# Design review: a nanobody against ATP synthase subunit delta

The target is ATP synthase subunit delta from Bacillota.

Target sequence: MTQTADRYGKVLYDLRVPAEDVEQMKAALCAAPQLVKILNDPTLTKEVKHEIIETIFPKSLHNFLKTVSDRRRCDQIDDMLESYRACVRKEKGIVAATLYCVHEPDENQKAQMEQFVRRTYGVNGVEMTVEQQPDLIGGFVLRVGDREFDWSLRGRVRQLQQRLIRR

Starting nanobody, numbered sequentially along the chain: QVQLQESGGGLVQPGGSLRLSCAASGFTFSDDVMYWVRQAPEKGLEWVSVITRKGKHMYYADSVKGRFTVSRDNAKNTLYLQMNSLKPEDAAQYYCAKFSTTSSYGVLLVRGQGTQVTVSS

Co-folded model of the target and the binder:
């Protein structure tokens, strides 16, 4: 994420745009990926770009998107949205986490991991993404920011091997 | 309820001309930016042209610039594409399009059934 995209994401957050309008903007960009190319095209006049924005996106986002388009930063909108979401998570006391597993955790296991993260980081909630990683052999690896918590069988096997070597 | 009906396609020799029309209904035509898009076999959807609500400003893809002219008649709810100096690479299904702003499913690109343009020697 660039410093510029982060700055624009914080501006978007400070504008207090309704959350459904931000989701509608994301949906429009996903449905029409060529839209970013058009809005960044230097041969389009400002008037064409502004009319495209006015007819596609919610009114609450018009001034923001016109500014992004006028500065030819529309290719960074995904990063701006990520910065915006980080602001929303911080306001709600929510931290993002990735869970690596061989088999998806049951509801009790997921709740225990979320409670661990809430307690460890002093937050109200956890936004957990699950990714399968079969080479763990079993168990879980939980990544929160730059920290990893390794509860995998792969980790246990490595730990036992180290103990046998160091005796 | 948005209806877009393209017409005017056909078979033409290289260097020839065609004029496509799009009849629009079910929305306030003059309130929308209108688009021409095309799809050739084994290719994705390609944006061809954009025209502003009052028709004062237009955009053309580089591949058609200087050869194609988009226009609209808001009194007749009709969008036009004048295609001159046609090349084999212009052969495609051509669609007029607009974005739907319904909140139930987000923003969708709405297009008609299209009209086929074939360019053969």
């Amino acid at each position: 994420m660039t410093q510029t995209a982060d700055r624009y994401g914080k501006v978007l957050y400070d504008l207090r745009v309704p959350a459904e309008d931000v989701e509608q903007m994301k949906a429009a960009l996903c449905a029409a990926p060529q839209l970013v190319k058009i809005l960044n095209d230097p041969t389009l006049t400002k008037e064409v770009k502004h009319e495209i924005i006015e007819t596609i996106f919610p009114k609450s986002l018009h001034n923001f998107l016109k500014t992004v388009s006028d500065r030819r930063r529309c290719d960074q909108i995904d990063d701006m949205l990520e910065s915006y979401r980080a602001c929303v998570r911080k306001e709600k006391g929510i931290v993002a986490a990735t869970l690596y597993c061989v088999h998806e955790p049951d509801e009790n296991q997921k709740a225990q991991m979320e409670q661990f993260v809430r307690r460890t980081y002093g937050v109200n909630g956890v936004e957990m993404t699950v990714e399968q990683q079969p080479d763990l052999i079993g168990g879980f690896v939980l990544r929160v920011g730059d920290r990893e918590f390794d509860w995998s069988l792969r980790g246990r096997v490595r730990q036992l091997q180290q103990r046998l070597i160091r005796r | 309820q948005v209806q877009l009906q393209e017409s005017g396609g056909g078979l033409v020799q290289p260097g020839g001309s065609l004029r496509l029309s799009c009849a629009a209904s079910g929305f306030t035509f003059s309130d929308d930016v209108m688009y021409w898009v095309r799809q050739a076999p084994e290719k994705g959807l390609e944006w061809v042209s954009v025209i502003t609500r009052k028709g004062k400003h237009m955009y053309y893809a580089d591949s058609v610039k200087g050869r194609f002219t988009v226009s609209r008649d808001n009194a007749k709810n009709t969008l036009y594409l004048q295609m001159n100096s046609l090349k084999p690479e212009d052969a495609a299904q051509y669609y007029c399009a607009k974005f739907s702003t319904t909140s139930s499913y987000g923003v969708l690109l709405v297009r008609g059934q299209g009209t086929q343009v074939t360019v053969s020697s």

All structures and outcomes here are computed, and statements about affinity reflect the predicted quality of the interface, with no experiment behind them.

## The CDR loops and the target's helices

The first mutant, Y35->V + H57->M, has lower predicted affinity than the starting design. In that design, binder Y35 in CDR1 grazes target I52, T55 and I56, while H57 in CDR2 rests against target E47 and V48. The mutant cannot be placed reliably on the target. Valine may be too short to reach the helix, and methionine gives up a polar ring beside an acid, but the effects cannot be separated.

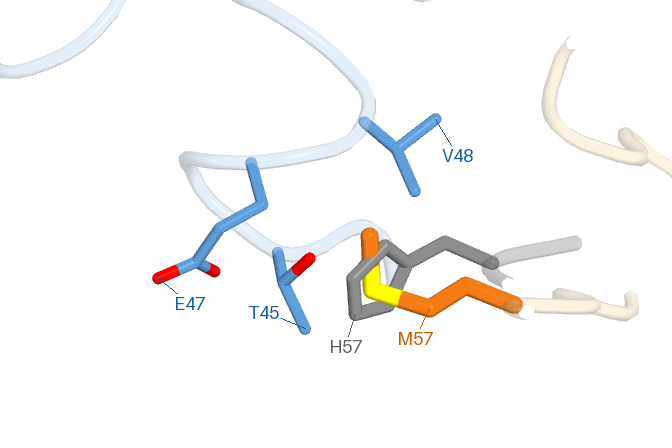
H57->M near target T45, E47 and V48, with the old side chain in gray, the new one in orange and target residues in blue. Only one of the repeated predictions is pictured each time, with dashes for its possible hydrogen bonds; some don't hold up in repeat predictions, and the text doesn't count them.

With D31->I + D32->K, predicted affinity is again lower. Both CDR1 aspartates only brush target T55, so their contacts do little to explain why the mutant lacks a dependable pose. The shift toward positive charge or a change in loop shape could be responsible.

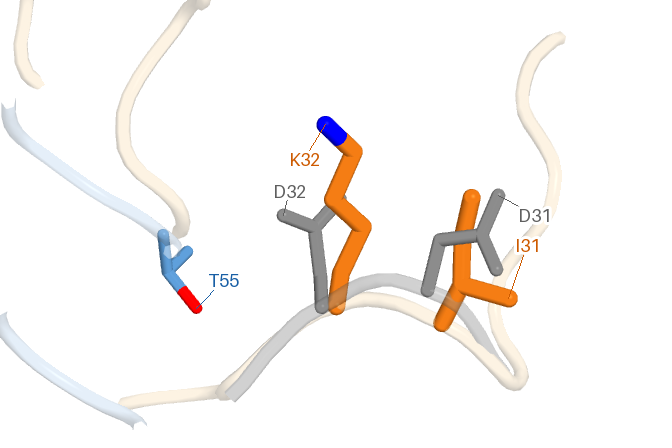
D31->I + D32->K beside target T55.

In CDR3, S100->A + T101->L + S103->A + G106->A lowers predicted affinity. Neither serine holds a steady contact, and binder T101 and G106 just reach target I56 and Q24, respectively. No reliable complex emerges for the mutant. Removing hydroxyl groups and a flexible glycine may disturb the loop's own conformation.

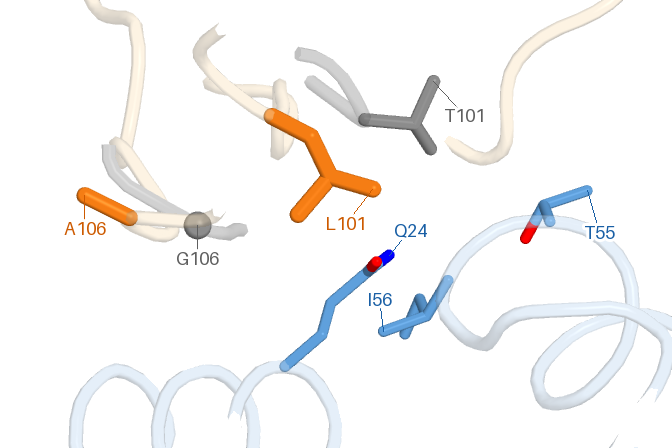
T101->L + G106->A with target Q24, T55 and I56.

Predicted affinity is also lower for V50->I + R53->K + F99->A + G106->I. Binder R53 forms salt bridges with target E51 and E54, makes a backbone hydrogen bond to E51 and lies against T55. Binder V50 covers target I52, and F99 meets target A32 and I56. Lysine keeps the charge but lacks arginine's broad hydrogen-bonding head, alanine removes a large nonpolar surface, and both isoleucines add bulk. With the mutant's placement uncertain, any of these could matter. The starting design remains the parent sequence.

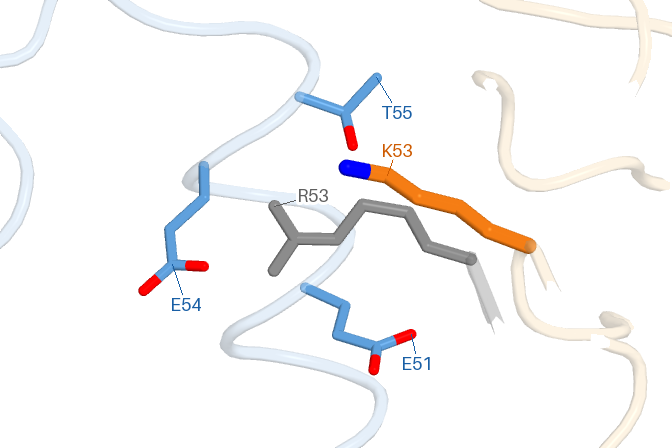
R53->K facing target E51, E54 and T55.

## CDR2, the target's D41–T45 loop and the helix beyond

M58->T + Y59->S gives much higher predicted affinity and becomes the parent sequence. Binder Y59 lies against target D41 and L44, with a hydrogen bond to D41. The smaller serine keeps the L44 contact and bonds to the backbone of target T45 instead. Position 58 touches the target only lightly in either form.

Other binder residues adjust: W47 gives up packing against target Q34 and I38 to contact and hydrogen-bond with D41, Y35 settles onto target I52, and V33 leaves target T55. A plausible reading is that the short side chain at 59 lets the nanobody sit more snugly against the target loop.

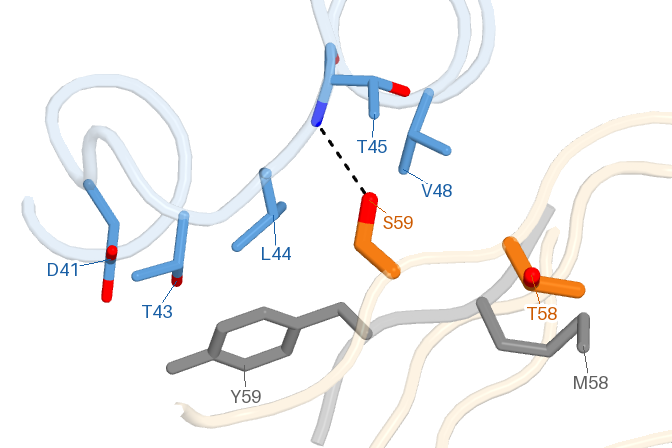
M58->T + Y59->S among target D41, T43, L44, T45 and V48.

On this parent sequence, T52->Y + H57->Y + S59->W + Y105->T makes predicted affinity much lower. Binder T52 fits against target V48 and E51, H57 against target E47, and S59 against the target loop. Large rings may crowd these sites, and tryptophan lacks serine's hydroxyl. Threonine may also fall short of target E20 and Q24, which binder Y105 reaches. The mutant has no trustworthy pose to distinguish these explanations.

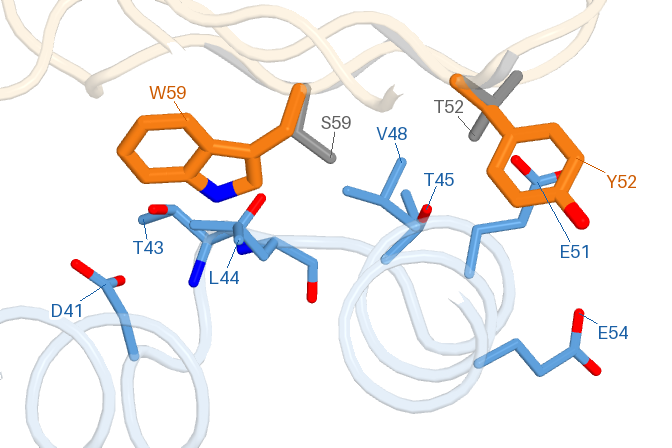
T52->Y + S59->W laid onto the parent sequence's pose, near target L44, T45, V48 and E51.

H57->Y + T58->M + Y105->H + V107->A leaves predicted affinity about the same and is not carried forward. Binder Y57 meets target E47 as histidine does, and M58 stays peripheral. H105 loses the hydrogen bond to target E20, while A107 keeps target A28 but releases A32 and I56. Binder T101 now packs against that I56, perhaps compensating. Tolerance of methionine at 58 suggests that serine at 59 supplies most of the earlier gain.

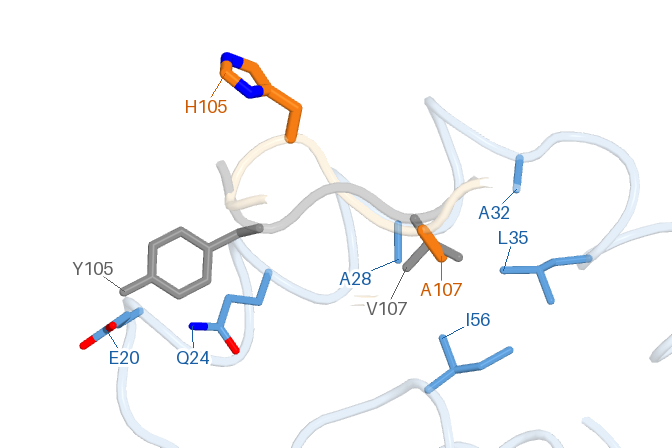
Y105->H + V107->A with target E20, Q24, A28, A32 and I56.

For T58->M + S59->Y + S103->E + Y105->G, predicted affinity is much lower. Binder Y59 bonds to target D41 again in place of the T45 backbone. Binder W47 returns to target Q34 and I38, and Y35 loosens from target I52. In CDR3, E103 finds no steady partner and G105 loses target E20. The return to the starting arrangement is a likely cause, though the CDR3 substitutions may contribute.

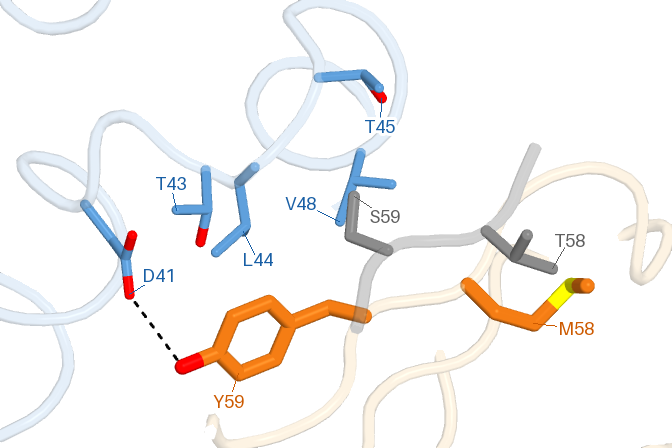
T58->M + S59->Y beside target D41, L44, T45 and V48.

V33->N + T52->R sharply lowers predicted affinity. In the parent sequence, V33 sits on target E51 and I52, and T52 on target V48 and E51. Arginine might seem suited to the nearby glutamates, yet the mutant adopts no convincing pose. These sites probably need compact side chains with some nonpolar surface.

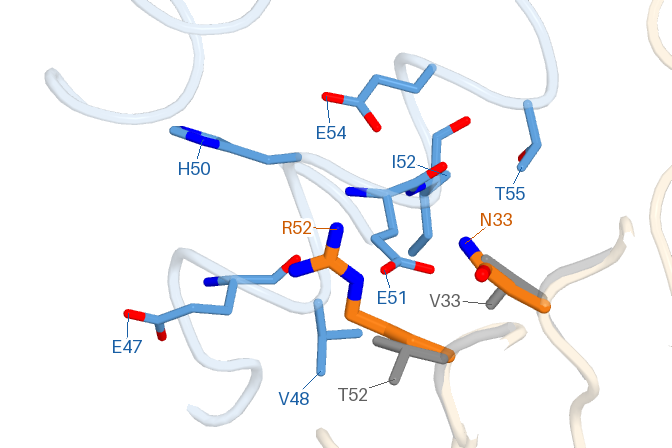
V33->N + T52->R superimposed on the parent sequence's pose, near target E47, V48, E51, I52 and E54.

## CDR3, the nonpolar patch and the adjoining loop

Predicted affinity is far lower with Y35->R + F99->D + Y105->V + V107->W. Binder Y35, F99 and V107 together cover a nonpolar patch made of target A28, A32, L35, I38, I52 and I56. Burying charges there should be costly, and tryptophan may not fit at 107. Both are inferences from the old contacts, since the mutant's position is unresolved.

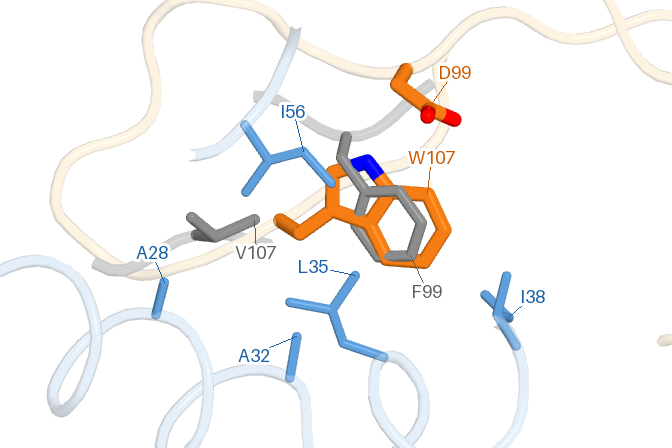
F99->D + V107->W with target A28, A32, L35, I38 and I56.

H57->Y + V107->Y also yields much lower predicted affinity. Binder Y57 retains target E47, while Y107 keeps target A28 and I56 but loses A32. Because Y57 is tolerated in an earlier mutant, suspicion falls on position 107, where a ring may be too bulky for a site that accepts valine or alanine.

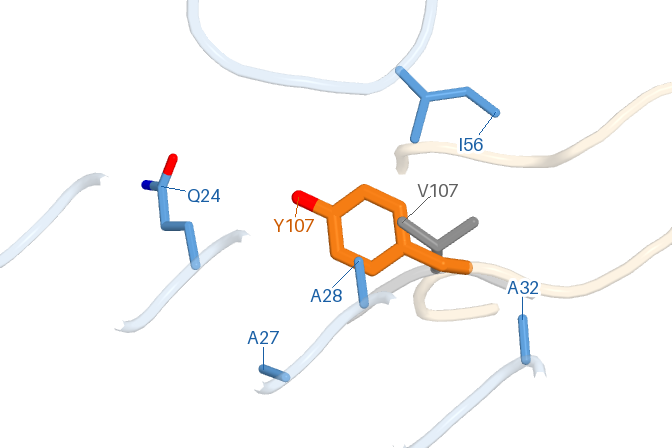
V107->Y near target Q24, A27, A28, A32 and I56.

The mutant S59->Y + S100->H + T101->V + Y105->G has much lower predicted affinity. Binder Y59 lies on target T43 and L44 without the T45 backbone bond, and W47 shifts from target D41 and L44 to Q34 and I38. In CDR3, H100 makes no lasting contact and G105 gives up target E20. New packing between binder V101 and target I56 does not rescue the combination.

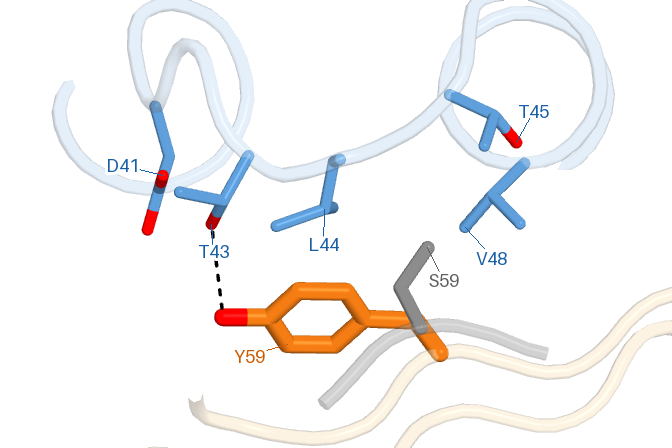
S59->Y with target D41, T43, L44 and T45.

With Y35->W + T101->V + Y105->G + L108->T, predicted affinity is higher, and all four substitutions enter the parent sequence. Binder W35 keeps target I38 and I52, and its larger ring may cover them more fully. V101 and G105 only skim the target, and T108 has no steady contact. Elsewhere, binder F99 gains target Q34 and W47 loses target D41. No single substitution can be credited, but the bond from binder Y105 to target E20 appears dispensable. That points toward Y59 in the two earlier mutants containing G105.

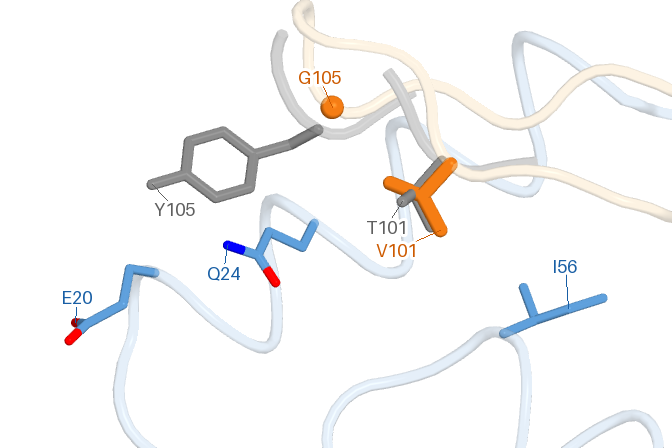
T101->V + Y105->G near target E20, Q24 and I56.

Against the new parent sequence, W35->Y + T58->M + S59->Y + V101->T gives much lower predicted affinity. Binder Y35 loses target I38 and only grazes I52 and I56. Y59 again trades the target's T45 backbone for D41. Binder W47 moves from target T43 and L44 to Q34 and I38, and V50 loses target V48, consistent with a shift in how the whole nanobody sits.

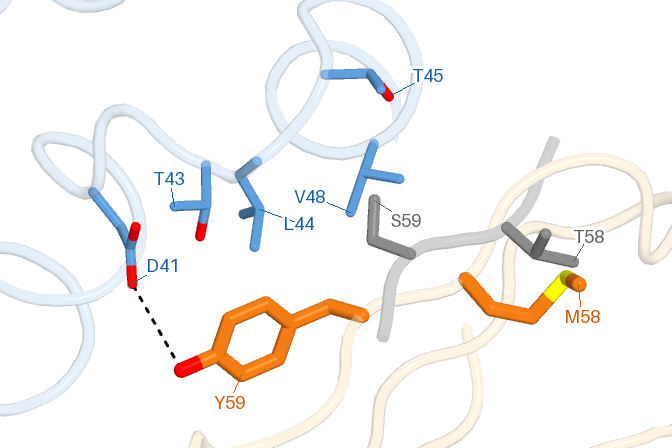
T58->M + S59->Y alongside target D41, T43, L44, T45 and V48.

S59->Y + V107->A likewise leaves predicted affinity far lower. The bond to the target's T45 backbone disappears, binder W47 leaves target T43 and L44 for I38, F99 loses target Q34, and A107 loses target A32. Alanine at 107 is tolerated in an earlier combination, so tyrosine at 59 is the likelier cause, although it is never tested alone.

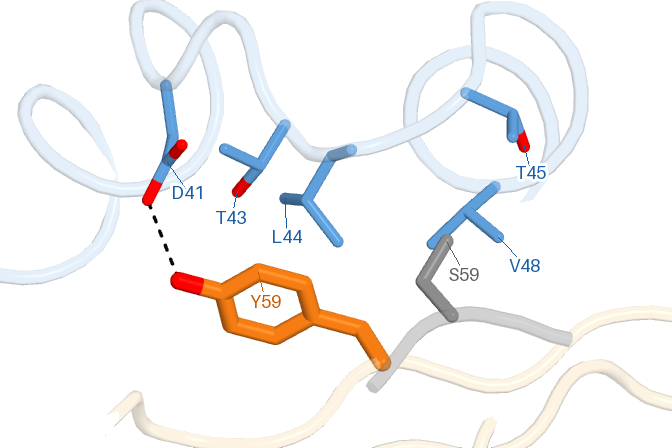
S59->Y next to target D41, T43, L44, T45 and V48.

## The interface as a whole

The best design carries Y35->W + M58->T + Y59->S + T101->V + Y105->G + L108->T. Its interface is modelled with confidence, and its predicted affinity is much higher than that of the starting design.

Final sequence: QVQLQESGGGLVQPGGSLRLSCAASGFTFSDDVMWWVRQAPEKGLEWVSVITRKGKHTSYADSVKGRFTVSRDNAKNTLYLQMNSLKPEDAAQYYCAKFSVTSSGGVTLVRGQGTQVTVSS

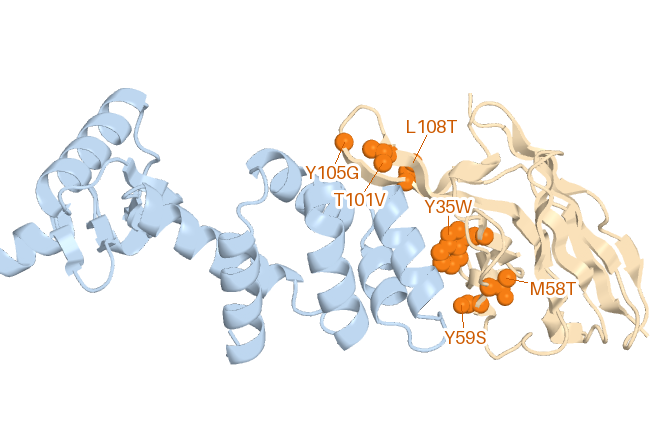
The final complex, with the target in pale blue, the binder in pale orange and side chains that differ from the start as orange spheres.

The predictions most consistently favor serine at binder position 59, touching target L44 and hydrogen-bonding to the T45 backbone, with framework W47 against the same loop. Along the following helix, they favor keeping compact V33, V50 and T52 over target V48, E51 and I52, and R53 paired with target E51 and E54. Histidine or tyrosine can serve at 57, beside target E47. The nonpolar patch appears to suit aromatic residues at 35 and 99, with a small nonpolar residue at 107 against target A28 and A32. Binder positions 58 and 105 look more permissive.

The predictions argue against large rings at binder positions 59 and 107, bulk at 52, and charges at 35 and 99. Every mutant combines substitutions, so these preferences are inferred from patterns across them.